# Fitting a helical minibinder to a bacterial thioesterase

How can a small helical protein grip a surface that is both greasy and charged? The target, a thioesterase superfamily protein from Pseudomonadota, presents a face of strands and loops where isoleucine, valine and leucine lie among lysine, arginine and acidic side chains. Covering the nonpolar groups is generally favorable, but burying a polar group without a partner carries a cost.

Target sequence: MRDVLKVGMGETLSFEVPREKTVPFLYPESAEFQAIPEVFATGYMIGLMEWCCVRSLAPALEDGEGSLGIAINVSHLAPTPPGARVVVEAKIIAIDGRKVSWHVVARDEVDLIGEGTIGRAVVRWSSFTQRLAEKAATIAARRATKPSGTD

Starting 79-residue minibinder: DVLELISRIPDVELRRAAHDLVLSGRLLMYLARRYAELVARGEDAEETREALRKSYEEHLEKFREFLEAARRARERARQ

Structure prediction before any mutation:
Amino acid sequence: MRDVLKVGMGETLSFEVPREKTVPFLYPESAEFQAIPEVFATGYMIGLMEWCCVRSLAPALEDGEGSLGIAINVSHLAPTPPGARVVVEAKIIAIDGRKVSWHVVARDEVDLIGEGTIGRAVVRWSSFTQRLAEKAATIAARRATKPSGTD
Amino acid sequence: DVLELISRIPDVELRRAAHDLVLSGRLLMYLARRYAELVARGEDAEETREALRKSYEEHLEKFREFLEAARRARERARQ
Repeated sequence: MRDVLKVGMGETLSFEVPREKTVPFLYPESAEFQAIPEVFATGYMIGLMEWCCVRSLAPALEDGEGSLGIAINVSHLAPTPPGARVVVEAKIIAIDGRKVSWHVVARDEVDLIGEGTIGRAVVRWSSFTQRLAEKAATIAARRATKPSGTD
Repeated sequence: DVLELISRIPDVELRRAAHDLVLSGRLLMYLARRYAELVARGEDAEETREALRKSYEEHLEKFREFLEAARRARERARQ
């Protein structure tokens, strides 16, 4: 991780909400979510805020590095219909080794729709993918040891 | 949450100015907390102190803008 980020640095991102970022599309398997009107989903608003944070990190990332989310504390304050434009701002409020925190704000064309903080950690993909593969192997091994017809 | 209460303000200009005032205040508070943490740990806090100083100036500007928006909203309500 390059030492080029500063507390107070900002980034913005503008995005038009498509129908596919509304609540029924979060989990199509969920009858409960499919019953909710087509409104910009909180999970997708948080994802948009994280995308803005990822862009904020880009100048500091070395080859083989990226980031993963580690903390989210955000309120969704107003609904946004599909077709409306959302603007997100992210400002760095803390840098602690490989961990970065932002104050994040989202607005649609009418209202403030989201506010809070997001934390991400800069990671080396080689280490992360190795650990992820180890977990996948553990899961596969545990499934193989459960005989058919047990509980 | 004060942001939710402000969202109920019907006057668009006043609502936006009130949101800006609160948002700038929250940024100021986050930076002040970080500054205090760094000082308590004996770590270099100069970058955070400079960000805090700029945030304070921005917050004062938002306060002045809020007062003017409130004045104009009162005038509109009387017309």

All structures here are computer models, and every binding outcome is predicted from them, not measured.

At the start, the binder's helix 2 lies across the target's strands and makes most of the contacts, while helices 1 and 3 touch nearby loops. Each trial applies one or more swaps to the binder and is compared with the working design, the best one up to that point.

## The target's L112 patch and I95 strand

Q: What does H19F+L23R do to the middle of helix 2?

A: Computed binding goes down, and the swaps are dropped. Originally, H19 rests on the target's L112, and L23 covers its V105, L112 and E115. The variant docks differently, with neither F19 nor R23 in steady contact. A charged arginine plausibly suits the nonpolar V105 and L112 poorly, but the two swaps cannot be judged separately.

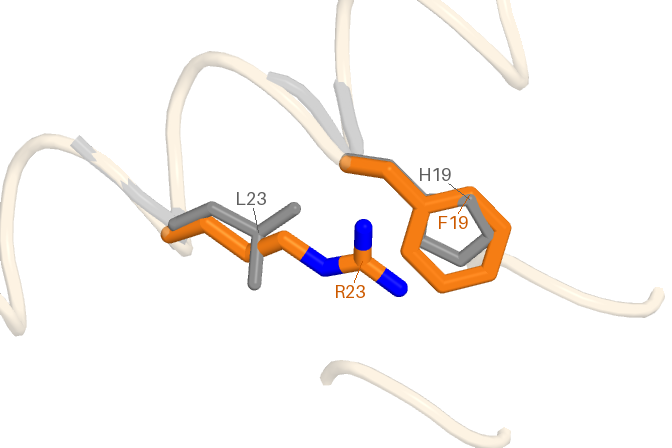
L23R+H19F, with the old binder laid onto the new pose and no target residue near enough to draw; close-ups show old side chains in gray, new ones in orange and target residues in blue. Only one of the repeated predictions is pictured each time, with dashes for its possible hydrogen bonds; only those that persist from model to model count as bonds in the text.

Q: What happens with L3Y+R34Y, which puts tyrosines in helices 1 and 2?

A: The pair brings a predicted gain and enters the working design. Like the leucine before it, Y3 lies against the target's L77 and L112, but it also hydrogen bonds to E115. Y34 keeps the arginine's contact with the target's A94 and its hydrogen bond to the I95 backbone, and adds packing on V7, I93 and I95.

Tyrosine probably suits both places because it offers a broad ring tipped with a polar group, though neither swap is tested alone. The gain comes even as the binder's R15 loses its salt bridge to the target's D111 and the binder's E47 lets go of the target's V7.

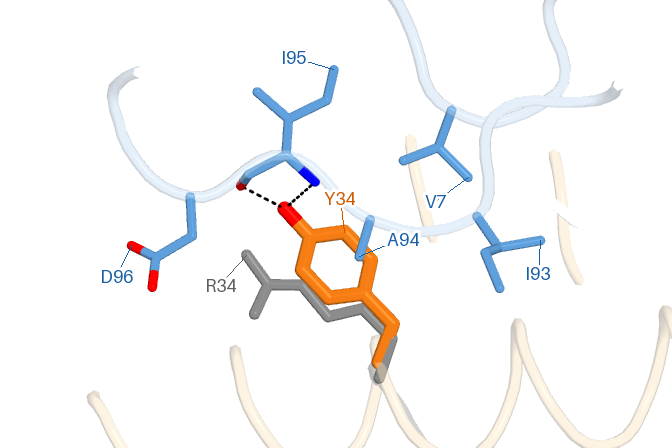
R34Y beside the target's V7, I93, A94, I95 and D96.

Q: How does the design respond to H19R+Y34F, both in helix 2?

A: The predicted loss is large, so the working design stands. The variant has no reliable modelled placement, leaving no new contacts to compare. Phenylalanine lacks the hydroxyl that presumably links Y34 to the target's I95 backbone, and arginine brings a charge to where H19 meets the target's L112. Either could contribute.

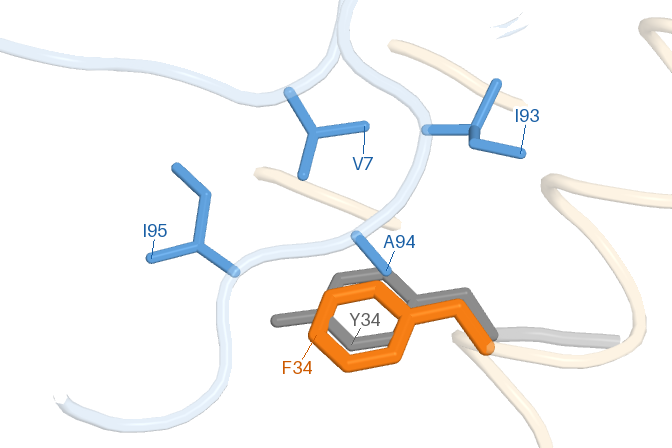
Y34F with the target's V7, I93, A94 and I95.

Q: What about H19Y on its own?

A: It underperforms in silico and is set aside. Tyrosine touches the target's L112 just as histidine does, while farther along the helix Y34 stops packing against the target's I95. The larger ring may shift the helix a little without finding a new partner.

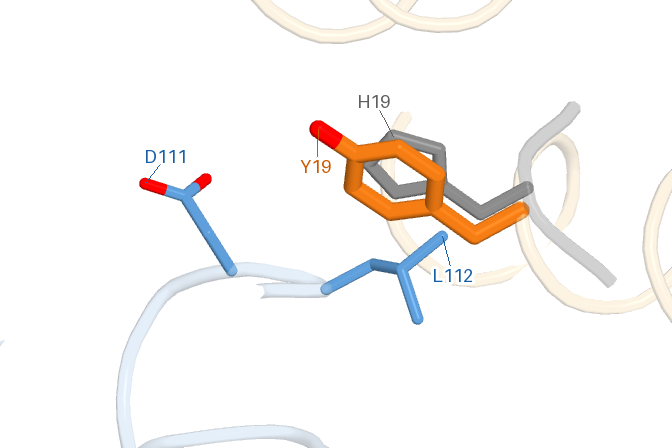
H19Y near the target's D111 and L112.

## The target's central strands

Q: What follows from L23N+R26M, about a turn apart on helix 2?

A: This variant is expected to be a much weaker binder and is not kept. N23 still reaches the target's V105 and L112, but with a polar amide, and it no longer touches E115. R26 forms a salt bridge with the target's E115, whereas M26 only grazes E115 and H103. The binder's Y3 also loses its hydrogen bond to E115.

Salt bridges appear from the binder's R15 and E58 to the target's D111 and K91, respectively. They apparently cannot offset a more polar center and a glutamate stripped of its partners.

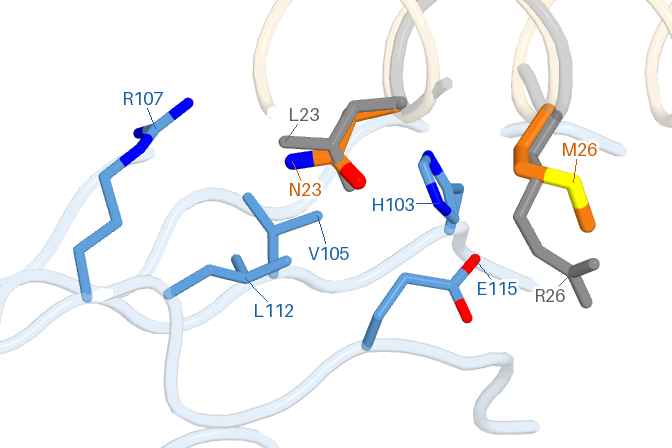
L23N+R26M facing the target's H103, V105, R107, L112 and E115.

Q: And L23Q+Y34K, at the middle and far end of helix 2?

A: Computed binding falls sharply, and both swaps are discarded. The model cannot settle on a docked arrangement, so any explanation rests on the old contacts. Glutamine replaces the leucine covering the target's V105 and L112, and lysine replaces the ring covering its V7 and I93. Making both patches more polar at once is a likely cause.

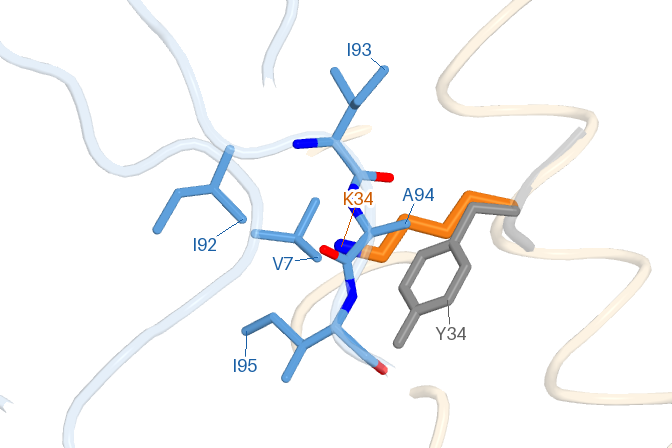
Y34K with the target's V7, I92, I93, A94 and I95, the variant laid onto the earlier design's pose.

Q: How does H19R+Y30F compare?

A: The result is a predicted loss, and nothing carries forward. R19 trades histidine's packing on the target's L112 for a salt bridge with D111. F30 meets the same target residues as Y30, namely I93, H103 and T117. An exposed ion pair may be worth less than covering L112, or the missing hydroxyl may matter. H19R causes no loss of docking here, which hints that Y34F contributes to the larger drop with H19R+Y34F.

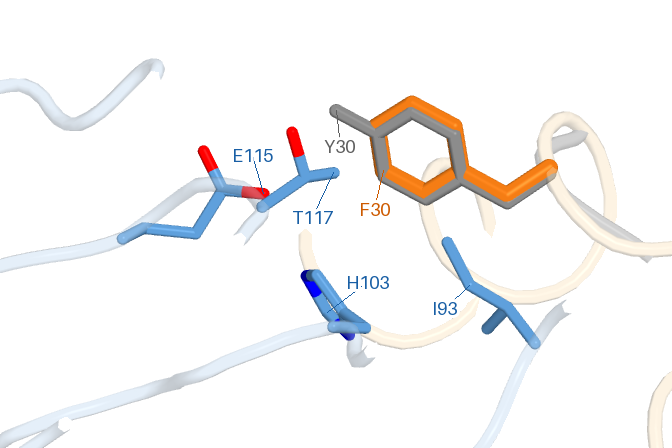
Y30F among the target's I93, H103, E115 and T117.

Q: What if Y3I+Y30L turns two rings into aliphatic side chains?

A: The working design outperforms this variant in silico and stays. I3 reaches only the target's L77, giving up L112 and the hydrogen bond to E115. L30 keeps the tyrosine's target neighbors, I93, H103 and T117, though a smaller side chain may cover them less fully.

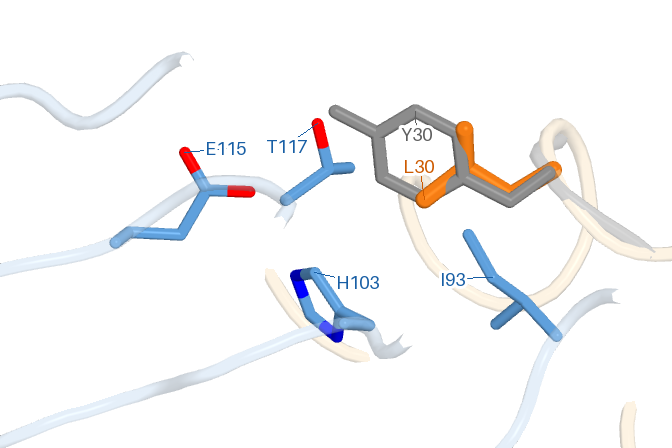
Y30L among the target's I93, H103, E115 and T117.

## Around the target's H103, R107 and L112

Q: What does L27H change in helix 2?

A: Computed binding goes up, and H27 joins the working design. In the preceding model, L27 sits against the target's K91 and H103. Histidine keeps both contacts and adds a hydrogen bond to H103, while the binder's Y30 gains one to the target's E115. This lone swap suggests that a ring able to both pack and hydrogen bond suits these polar neighbors better than leucine does.

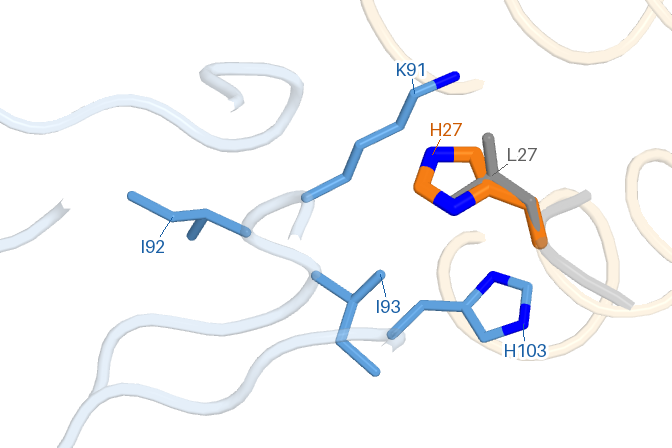
L27H beside the target's K91, I92, I93 and H103.

Q: With H27 in place, how does H19Y fare?

A: It is again expected to be a weaker binder, so H19 stays. Y19 still contacts the target's L112, and the binder's L31 picks up the target's V7. However, the binder's L23 loses its packing on the target's E115, as does H27 on H103. In both H19Y trials, contacts loosen elsewhere along helix 2, consistent with a ring too bulky for this spot.

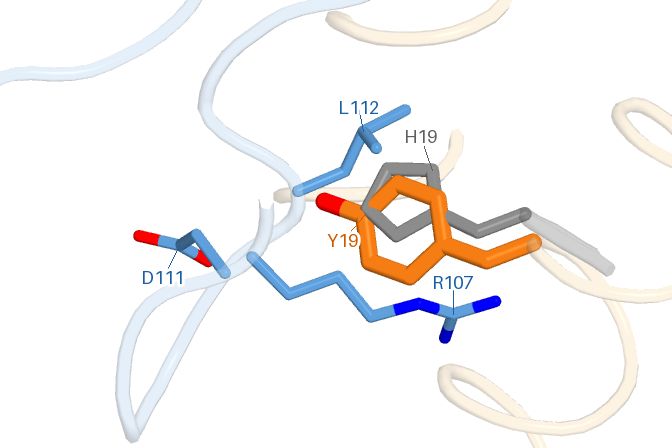
H19Y near the target's R107, D111 and L112.

Q: What comes of D20E+T48N, in helices 2 and 3?

A: A large predicted loss rules the pair out. E20 retains the aspartate's salt bridge with the target's R107, and N48 only brushes the target's V7, as threonine does. The binder's L31 even gains contact with V7. These contacts do not explain the drop.

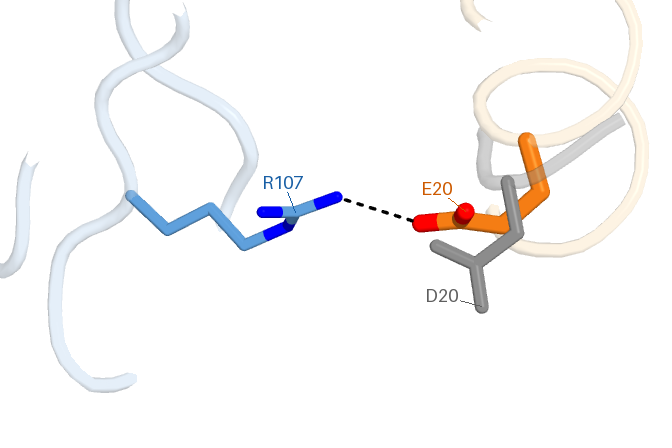
D20E opposite the target's R107.

Q: What is the effect of L21F+L23I in helix 2?

A: The variant outperforms the working design in silico and replaces it. Position 21 makes no lasting target contact as either leucine or phenylalanine. I23 stays on the target's V105 and L112 but leaves E115. The binder's R15 regains its salt bridge with the target's D111, while Y30 loses its hydrogen bond to E115.

Isoleucine keeps this patch nonpolar, unlike the arginine, asparagine and glutamine tried here. It may fit more neatly than leucine, or F21 may help within the binder, so the credit belongs to the pair.

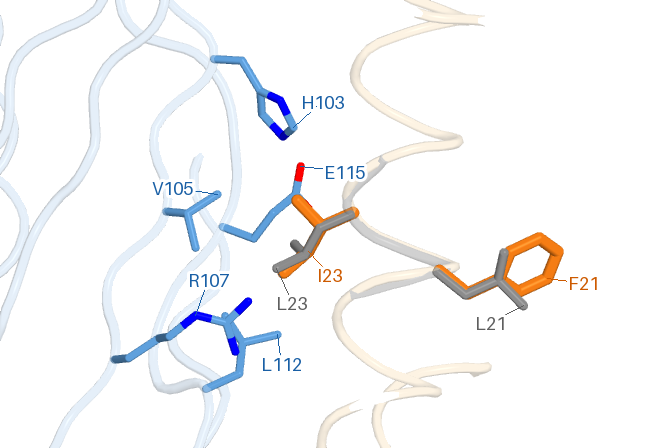
L23I+L21F with the target's H103, V105, R107, L112 and E115.

## The target's E115, K91 and outer loops

Q: Where does Y3F+Y30L lead?

A: Computed binding goes down, leaving the working design unchanged. F3 keeps the tyrosine's packing on the target's L77, L112 and E115 but cannot hydrogen bond to E115. L30 again touches the target's I93, H103 and T117, and the binder's A51 gains contact with the target's V7. The lost hydrogen bond and the smaller side chain at 30 are both possible causes.

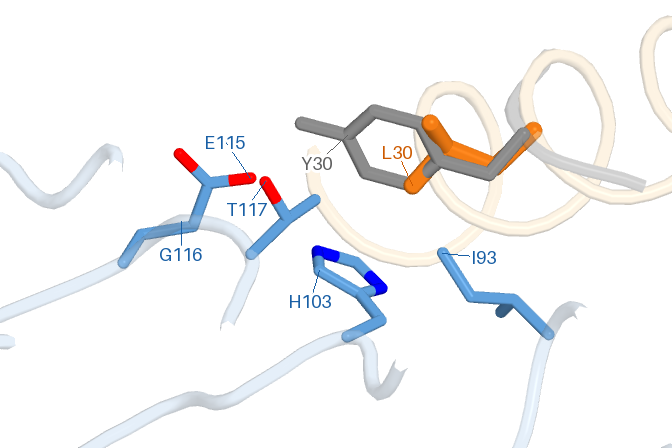
Y30L with the target's I93, H103, E115, G116 and T117.

Q: What if the pairing is Y3F+S55A instead?

A: Predicted binding is about level, and the swaps are not adopted. F3 again preserves the packing without the hydrogen bond to the target's E115. Position 55, in helix 3, has no steady target contact before or after, and the binder's H27 stops packing on the target's H103. Unless S55A hides a cost, the Y3 hydroxyl is dispensable, which points to Y30L as the likelier burden in the previous trial.

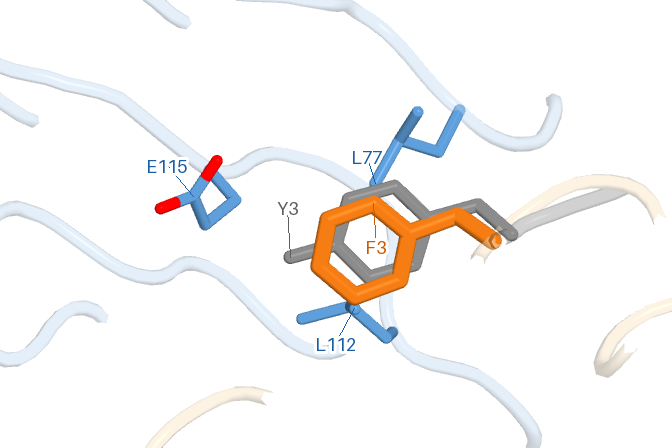
Y3F against the target's L77, L112 and E115.

Q: How does H27S affect the contact between helix 2 and the strands?

A: It gives a predicted loss, and H27 is retained. Serine hydrogen bonds to the target's K91 but gives up histidine's packing on K91 and H103, along with its hydrogen bond to H103. Polarity alone seems insufficient here without the bulk to reach across both residues.

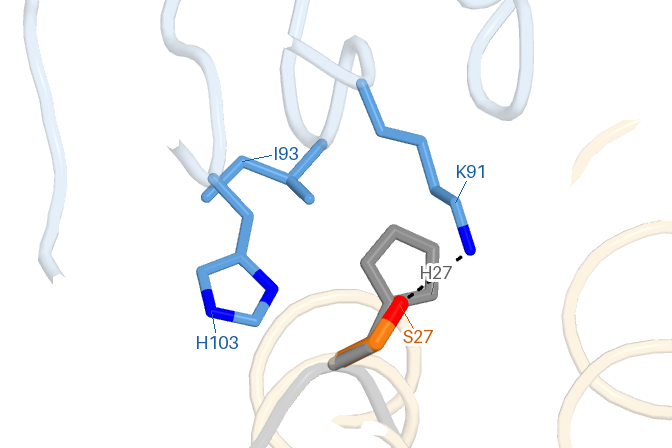
H27S near the target's K91, I93 and H103.

Q: What does E47D do in helix 3?

A: Computed binding is essentially unchanged, and the working design keeps E47. The shorter aspartate still touches the target's K6 but no longer forms a salt bridge with it. That ion pair at the edge of the site seems to contribute little, perhaps because water competes for both charges.

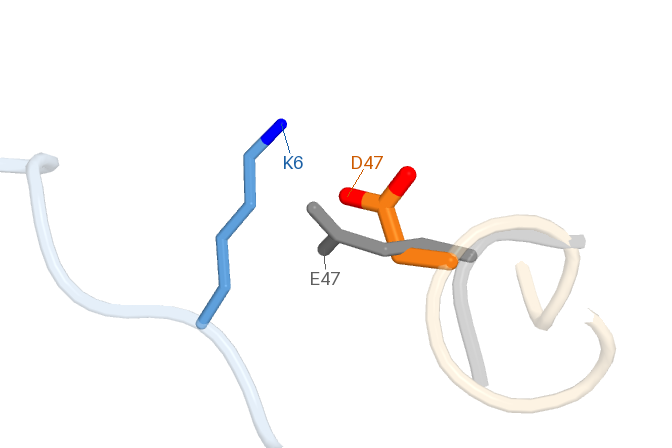
E47D beside the target's K6.

## The interface as a whole

The best design carries L3Y+L21F+L23I+L27H+R34Y. It is expected to be a much stronger binder than the starting design, and its interface is modelled with confidence.

Final sequence: DVYELISRIPDVELRRAAHDFVISGRHLMYLARYYAELVARGEDAEETREALRKSYEEHLEKFREFLEAARRARERARQ

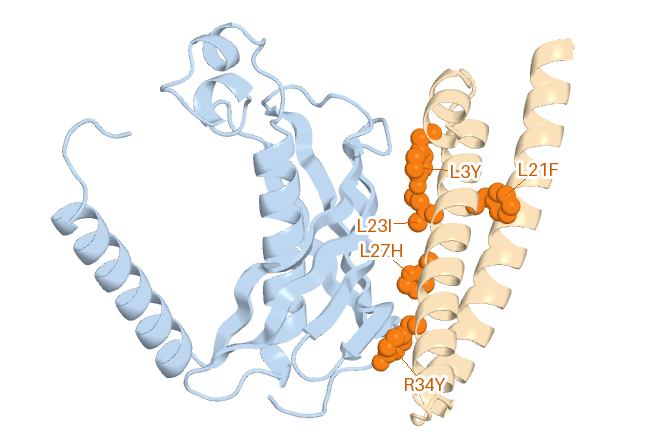
The whole final complex, with the target in pale blue, the binder in pale orange and the side chains that differ from the start as orange spheres.

The predictions favor a binder whose helix 2 covers the target's nonpolar patches while pairing with the polar groups beside them. Position 23 does best with a branched hydrophobic side chain over the target's V105 and L112. Histidine suits 19, against the target's L112, and 27, where it packs and hydrogen bonds to H103. Tyrosine is favored at 30, over the target's I93, H103 and T117, and at 34, where it joins L31 in covering the target's V7 and bonds to the I95 backbone. In helix 1, position 3 appears to need an aromatic ring over the target's L77 and L112 more than it needs a hydroxyl.

Around this core, the binder's R15, D20 and R26 pair with the target's D111, R107 and E115, respectively, while the salt bridge from E47 appears optional. The predictions argue against tyrosine at 19 and serine at 27. Less firmly, since these swaps come in pairs, they also disfavor polar or charged residues at 23, phenylalanine or arginine at 19, replacing R26 or either tyrosine of helix 2, and combining D20E with T48N.